# Editing a nanobody against 5-carboxymethyl-2-hydroxymuconate Delta-isomerase

The target, a gammaproteobacterial 5-carboxymethyl-2-hydroxymuconate Delta-isomerase: MQRDEALSAFFRLERNVMPHFIIEYSANLEEKIDFQPMFKAFHDYVISTGQFPIGGVRSRAIRLDHFRVADGREEFSLLNLNLKIGHGRSQELKQEVAENVFKILCDFMAPITDTSYCQISFELTELDPVLKFNKNNIHPLFK

The starting nanobody: QVQLVESGGGLVQPGRSLRLSCAASGYPIIYVNMAWYRQAPGKQRELVASITISGKTNYADSVKGRFTISRDNGKNTVYLQMNSLKPEDTAVYYCNVAGYDYWGQGTQVTVSS

This is the structural model for those sequences.
């Protein structure tokens, strides 16, 4: 393999292992969401598409201590999910993944939305095709 | 942890039908894409059929029109209905979470006169 081709293969591997599930949630939802089963379901799903290697998938939740929903009633809550993925996947795949991830999210949030008021939103965003950087020493543990 | 148990295989004559079942336990399959694979002696394992969590299906060309994959999320089970069986369908059949290296024991299907 030529030196340039070896470097290209390395960068392609690094580029394609960056899906992020990022939740922002209002503090009045604290203790109402069991994040680990939800994150596991997101991870299991995207891995089962065959398009996202397990070693690059990551999730986090960020509590929002300051928020306002609609007219500001204290019983109103919100949760947003942003799925960030690497550039280059087809529109058909992105649409399918987005719809299915949203369905999973809504299933997990149903105990909350069935008994209280919560704005749930989701978007899928692509990382910049060039200006993205990643150093992942976990991915090599999974072949 | 997911445990996958395949069943429903057997010896059948050409032109007959079999229905394979894949019972999953330890994790609900409603959130994962599932697939059936097969492996004939001396050959590599090949994808036969897949089904997404939304119910979208895909089939190998060699089985299109004859095989149908389905899922029953309430029973945590995936099925492969195999119609118009041919001797070349003879193989051990495995179900799997697509994209994962979760393999059951498989179930033998033998199509022979």
């Amino acid at each position: 393999m030529q030196r340039d081709e070896a470097l290209s293969a390395f960068f392609r591997l690094e580029r394609n292992v960056m899906p992020h599930f990022i939740i922002e949630y209002s503090a009045n939802l604290e203790e109402k969401i069991d994040f680990q089963p939800m994150f596991k379901a997101f991870h299991d799903y995207v891995i089962s598409t065959g398009q996202f290697p397990i070693g690059g998938v990551r999730s986090r939740a960020i509590r929002l201590d300051h928020f306002r929903v609609a007219d500001g009633r204290e019983e109103f809550s919100l949760l947003n999910l942003n799925l960030k993925i690497g550039h280059g996947r087809s529109q058909e795949l992105k649409q399918e993944v987005a719809e299915n991830v949203f369905k999973i999210l809504c299933d997990f949030m149903a105990p909350i939305t069935d008994t209280s008021y919560c704005q749930i939103s989701f978007e899928l965003t692509e990382l910049d095709p060039v200006l993205k950087f990643n150093k992942n020493n976990i991915h090599p543990l999974f072949k | 942890q997911v445990q996958l148990v395949e069943s429903g295989g057997g010896l059948v004559q050409p032109g007959r039908s079999l229905r394979l079942s894949c019972a999953a336990s330890g994790y609900p399959i409603i959130y994962v894409n599932m697939a059936w694979y097969r492996q004939a002696p001396g050959k590599q394992r090949e994808l036969v059929a897949s089904i997404t969590i939304s119910g979208k299906t895909n089939y190998a060309d060699s089985v299109k029109g004859r095989f149908t994959i389905s899922r029953d999320n309430g029973k945590n089970t995936v099925y492969l209905q195999m119609n118009s069986l041919k001797p070349e369908d003879t193989a051990v059949y495995y179900c799997n979470v697509a994209g994962y290296d979760y393999w059951g024991q498989g179930t033998q299907v033998t199509v022979s006169s």

The site is largely helical. One target stretch presents Lys40, Ala41, Asp44, Tyr45, Ile47 and Ser48, and another presents Asn100, Ile104, Asp107 and Phe108. The nanobody meets them with Tyr27, Tyr31, Val32 and Asn33 of CDR1, Ile53 of CDR2, and Val97 and Tyr100 of CDR3, while its Lys56 forms a salt bridge with target Glu92. Numbering runs sequentially along each chain and follows no antibody scheme.

Every structure and binding effect here is a model's prediction, and none is an experimental finding. Each round is compared with the working design, the best one so far.

## Round 1: Gly99 to Phe

According to the prediction, the Gly99 to Phe variant binds better than the starting nanobody. The CDR3 glycine only grazes target Ile47 and Ser48, whereas the ring packs against target Thr49 and Gly50, where the helix gives way to a loop. That added surface apparently outweighs what the binder gives up: Val32 leaves target Ser48, Ile53 leaves target Ile104, and the Lys56 salt bridge opens. Phe99 enters the working design.

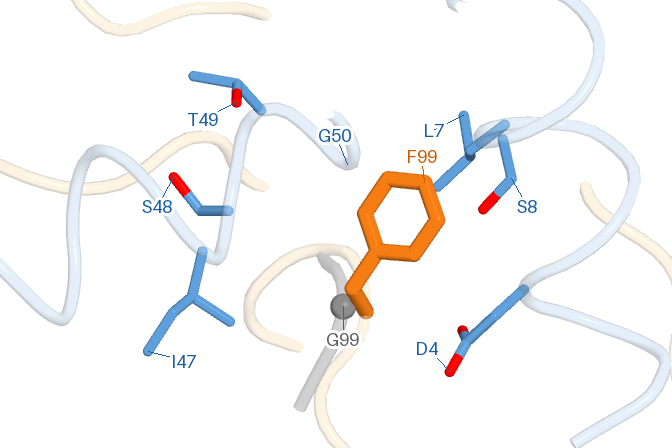
Gly99 to Phe near target Ile47, Ser48, Thr49 and Gly50, with the old binder laid onto the new pose, the old residue gray, the new one orange and the target's residues blue. These views use one predicted model apiece and draw its polar contacts as dashes; some don't hold up in repeat predictions, and the text doesn't count them.

## Round 2: Phe99 to Val

Putting Val in place of Phe99 loosens the modelled grip. Valine packs on target Ile47 but no longer on Thr49 and Gly50, probably for lack of reach. Binder Val32 regains target Ser48, while binder Tyr27 loses its packing on target Lys40. Phe99 stays.

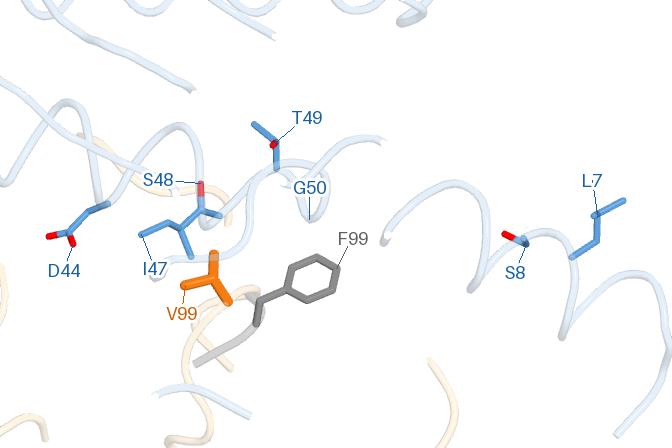
Phe99 to Val beside target Ile47, Thr49 and Gly50.

## Round 3: Asn33 to Phe

Introducing Phe for Asn33 is expected to lower binding sharply. This CDR1 asparagine packs on target Ser48 and hydrogen bonds with it, using the backbones of both residues. A phenyl ring is bulkier and has no polar group to offer. The variant cannot be placed reliably on the target, and Asn33 is retained.

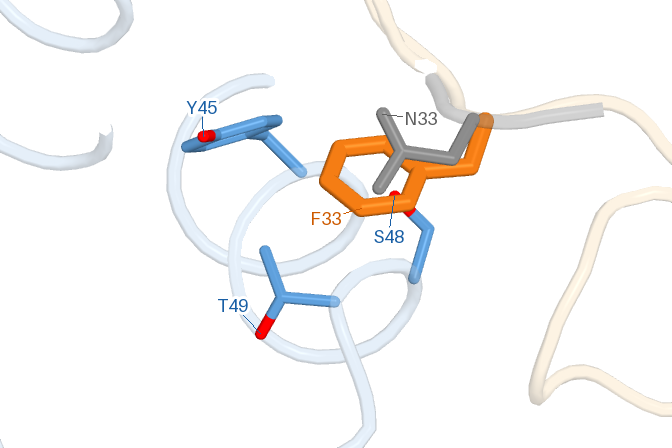
Asn33 to Phe, laid onto the earlier pose, near target Tyr45, Ser48 and Thr49.

## Round 4: Tyr27 to Met and Val32 to Gln

With Tyr27 to Met and Val32 to Gln, predicted binding deteriorates badly. Both CDR1 residues rest on target Asp44, and the tyrosine also hydrogen bonds to it and packs on target Lys40. Methionine cannot donate that bond, and glutamine is longer and more polar than valine. No convincing pose emerges, and either edit could be responsible. Both are dropped.

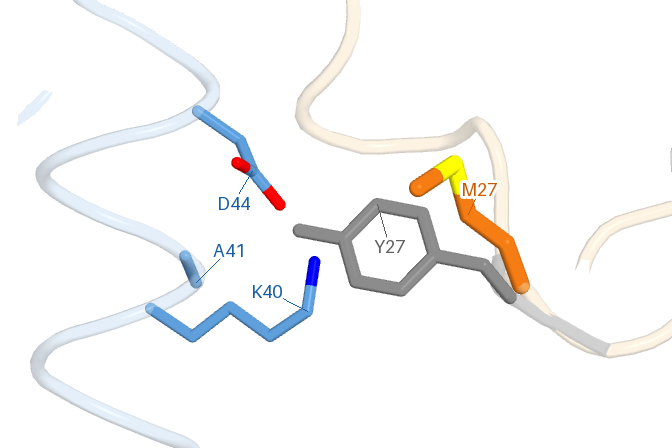
Tyr27 to Met, laid onto the earlier pose, near target Lys40, Ala41 and Asp44.

## Round 5: Val32 to Phe

For Val32 to Phe, the computed effect on binding is strongly unfavorable. Valine sits against target Asp44, and with a ring in its place the model cannot settle on a complex. I infer that there is little spare room against this helix. Val32 remains.

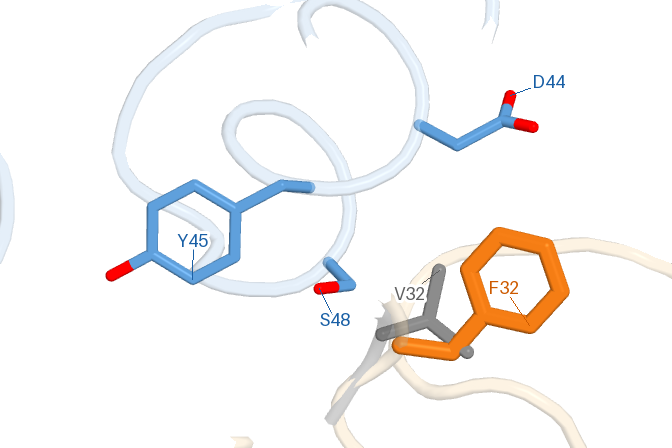
Val32 to Phe, laid onto the earlier pose, near target Asp44, Tyr45 and Ser48.

## Round 6: Asn33 to Gln

The Asn33 to Gln variant is predicted to bind far worse than the working design. Glutamine keeps the amide and adds just one methylene, yet it too yields no dependable pose. Taken with Phe33, this suggests that the fit at target Ser48 depends on length as well as polarity. The edit is discarded.

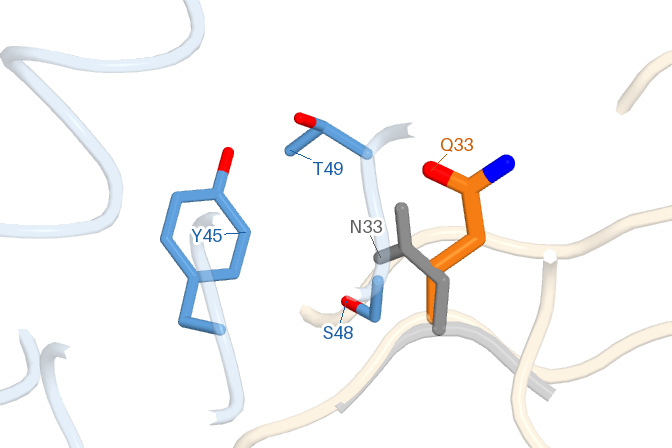
Asn33 to Gln beside target Tyr45, Ser48 and Thr49.

## Round 7: Tyr27 to Phe and Ser50 to Glu

Grafting Tyr27 to Phe and Ser50 to Glu onto the working design greatly loosens its predicted grip. The first edit removes the hydroxyl that bonds to target Asp44. The second puts a charge at a CDR2 position with no stable target contact. Without a trustworthy pose or separate variants, we cannot divide the blame, and neither is kept.

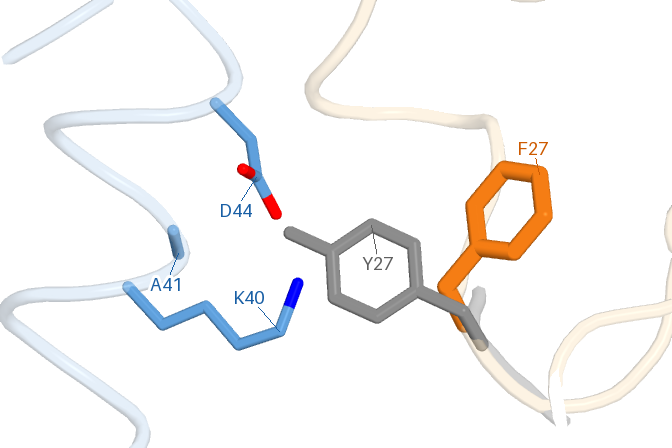
Tyr27 to Phe, laid onto the earlier pose, near target Lys40, Ala41 and Asp44.

## Round 8: Ser54 to Arg

Changing Ser54 to Arg should leave binding about the same, by the model's estimate. The CDR2 serine just brushes target Asn100, and arginine packs against it. Contact made by so flexible a side chain may be worth little. The working design keeps Ser54.

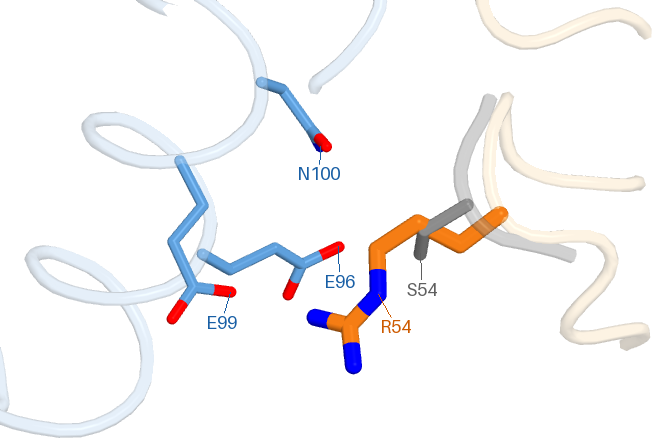
Ser54 to Arg near target Glu96, Glu99 and Asn100.

## Round 9: Tyr31 to Phe

For the Tyr31 to Phe variant, modelled binding falls steeply. This CDR1 tyrosine packs among target Ala41, Ile104, Asp107 and Phe108, and hydrogen bonds to Asp107. Removing only its hydroxyl leaves the pose uncertain, which points to that bond as an anchor. Tyr31 stays.

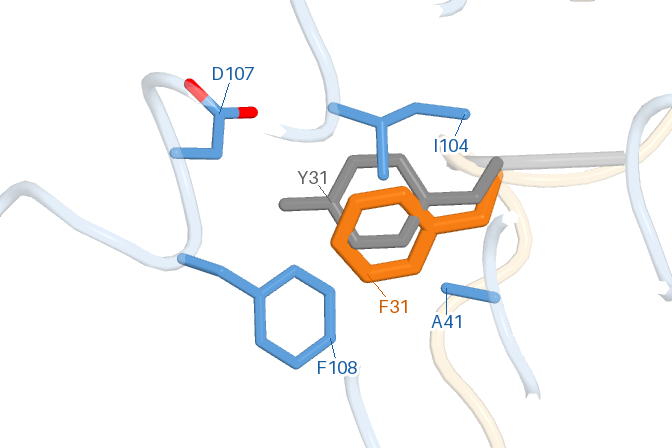
Tyr31 to Phe, laid onto the earlier pose, among target Ala41, Ile104, Asp107 and Phe108.

## Round 10: Ser54 to Gln

The predicted effect of Ser54 to Gln on binding is essentially nil. Glutamine turns serine's glancing contact with target Asn100 into a hydrogen bond. That bond may simply replace one to water, a roughly even trade. The edit is not adopted.

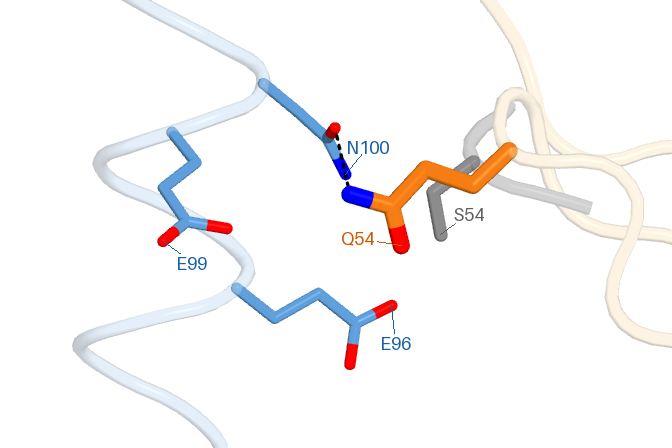
Ser54 to Gln near target Glu96, Glu99 and Asn100.

## Round 11: Thr52 to Gly

In the prediction, the Thr52 to Gly variant binds much as the working design does. The CDR2 threonine only skims target Glu96, and glycine makes no lasting contact, while neighbouring binder Ile53 regains target Ile104. The threonine seems to contribute little here, but with nothing gained it remains.

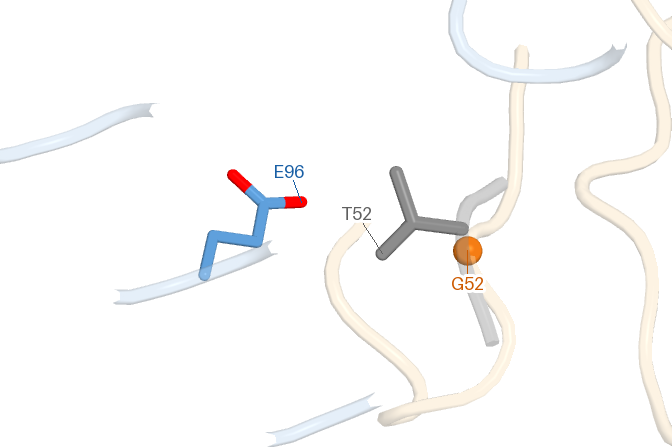
Thr52 to Gly near target Glu96.

## Round 12: Tyr31 to Ser

Swapping Tyr31 for Ser severely weakens the computed grip, and no clear pose is found. Serine has a hydroxyl, but it is presumably too short to reach target Asp107, and it has no ring to lay against target Ile104 and Phe108. Neither part of tyrosine seems sufficient alone, so Tyr31 is kept.

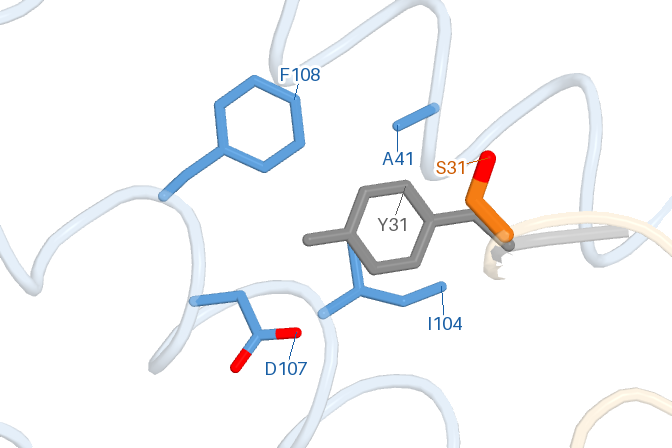
Tyr31 to Ser, laid onto the earlier pose, among target Ala41, Ile104, Asp107 and Phe108.

## Round 13: Ile30 to Leu and Phe99 to Leu

Introducing Ile30 to Leu and Phe99 to Leu is expected to lower binding. In CDR1, Leu30 loses isoleucine's faint contact with target Asp107. Leu99 packs on target Asp44 instead of Thr49 and Gly50. Binder Val32 and Ile53 regain target Ser48 and Ile104, while binder Tyr27 slips off target Lys40. The resemblance to Val99 makes the missing ring a suspect, though this pair cannot prove it. Both edits are set aside.

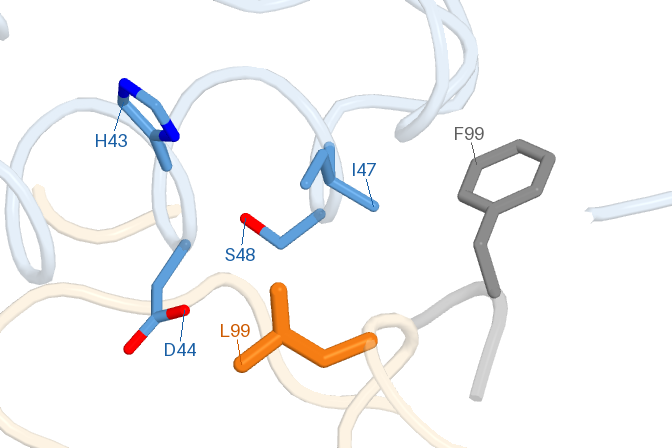
Phe99 to Leu, with the old binder laid onto the new pose, near target Asp44, Ile47 and Ser48.

## Round 14: Tyr100 to Leu

For the Tyr100 to Leu variant, predicted binding improves. The CDR3 tyrosine packs on target Asp44 and hydrogen bonds to it. Leucine gives up the bond but packs across target Asp44, Ile47 and Ser48. Nearby, binder Phe99 adds target Ile47, binder Val32 returns to target Ser48, and binder Tyr102 hydrogen bonds to target Lys40. The smaller side chain probably lets the loop seat more snugly on the helix. Leu100 joins Phe99 in the working design.

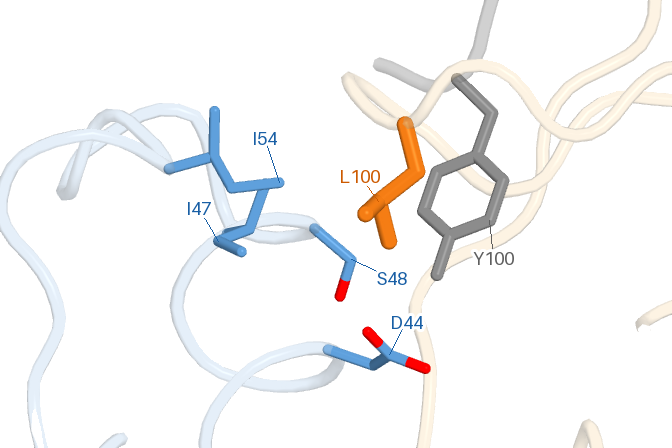
Tyr100 to Leu against target Asp44, Ile47 and Ser48.

## Round 15: Tyr31 to Phe

On this background, the computed effect of Tyr31 to Phe on binding is again strongly unfavorable. This time there is a pose to inspect, although it has shifted. The ring still packs on target Ile104, Asp107 and Phe108, and adds Ala41, but the hydrogen bond to Asp107 is gone. Packing apparently cannot substitute for it, and Tyr31 stays.

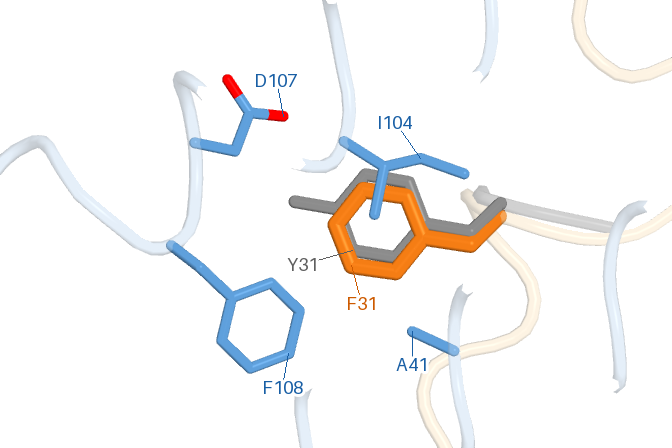
Tyr31 to Phe among target Ala41, Ile104, Asp107 and Phe108.

## Round 16: Tyr27 to Gln

According to the model, the Tyr27 to Gln variant binds worse than the working design. Tyrosine packs on and hydrogen bonds to target Asp44, whereas glutamine does both with target Lys40. The pose shifts, and binder Val32, Phe99 and Tyr102 lose their contacts with target Ser48, Ile47 and Lys40, respectively. Tyr27, which is retained, may therefore help position the other residues.

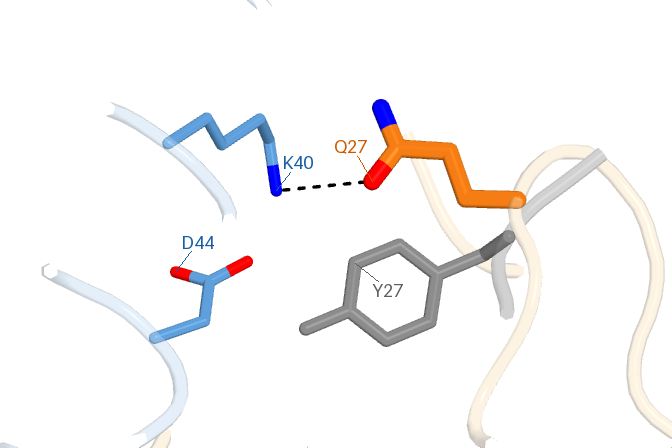
Tyr27 to Gln beside target Lys40 and Asp44.

## Round 17: Asn33 to Leu and Phe99 to Asn

Grafting Asn33 to Leu and Phe99 to Asn onto the working design drastically loosens its predicted grip. Leucine is close to asparagine in size but has no amide to offer target Ser48. Asn99 replaces a ring that covers target Ile47 through Gly50 with a small polar group. The complex cannot be placed with confidence, and either edit might explain that. Neither goes forward.

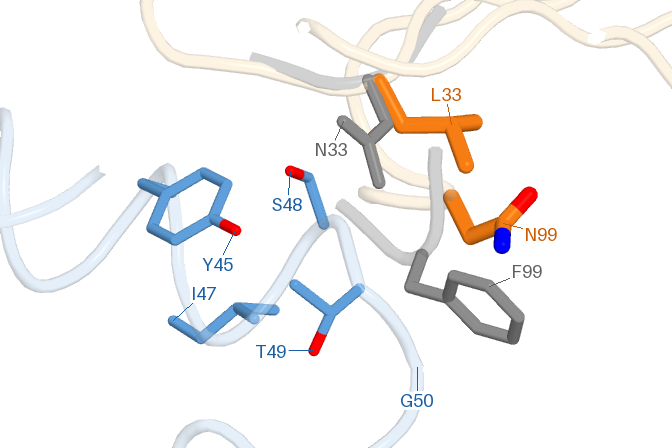
Phe99 to Asn and Asn33 to Leu, laid onto the earlier pose, near target Ile47, Ser48, Thr49 and Gly50.

## Round 18: Ile29 to Leu and Ser54 to Asn

Introducing Ile29 to Leu and Ser54 to Asn is expected to raise binding. Position 29 in CDR1 has no persistent target contact before or after. Ser54 grazes target Glu96 in the working design, whereas Asn54 hydrogen bonds to target Asn100. Binder Val32 loses target Ser48. Gln54 also bonded to Asn100 without benefit, so the contacts do not fully explain the gain, and neither edit can be credited alone. Both are kept.

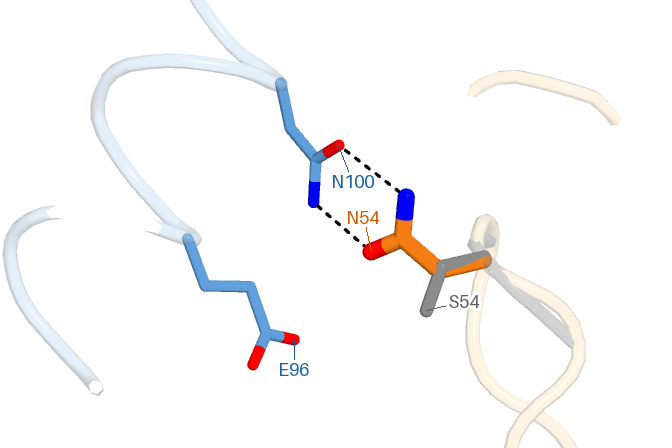
Ser54 to Asn, with the old binder laid onto the new pose, near target Glu96 and Asn100.

## The resulting design

The best design overall carries Ile29 to Leu, Ser54 to Asn, Gly99 to Phe and Tyr100 to Leu: QVQLVESGGGLVQPGRSLRLSCAASGYPLIYVNMAWYRQAPGKQRELVASITINGKTNYADSVKGRFTISRDNGKNTVYLQMNSLKPEDTAVYYCNVAFLDYWGQGTQVTVSS

It is predicted to bind far better than the starting nanobody, with a confidently modelled interface that also takes in the target's N-terminal helix. There, binder Phe99 packs on target Leu7, Ser8 and Phe11, and binder Asn33, Ser50 and Thr52 also meet Phe11. From the framework, Leu47 covers target Ala6, Leu7 and Phe10, while Tyr37 and Trp103 pack on target Arg3. Binder Arg45 lies close to that same arginine, a possible repulsion that remains untested.

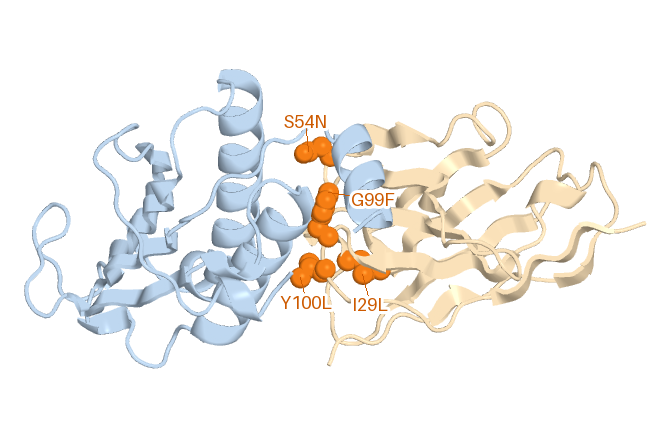
The final complex, with the target pale blue, the binder pale orange and the side chains that differ from the start as orange spheres.

## What this target wants

The predictions favor a closely fitted CDR1. Binder position 31 wants tyrosine, with its ring on target Ile104 and Phe108 and its hydroxyl on target Asp107. Binder position 27 prefers tyrosine against target Asp44, position 32 a compact residue such as valine, and position 33 the short amide of asparagine at target Ser48.

In CDR3 they favor nonpolar packing, with phenylalanine at 99 reaching target Thr49 and Gly50, and leucine at 100 against target Asp44 and Ile47. CDR2 positions 52 and 54 look more tolerant, and Asn54 is supported only in combination with Leu29.

The predictions argue against removing the Tyr31 hydroxyl, replacing Tyr27, enlarging positions 32 or 33, and shrinking Phe99. They also warn against valuing all hydrogen bonds alike: losing the one at binder position 31 is costly, while the one at position 100 can be traded for better packing.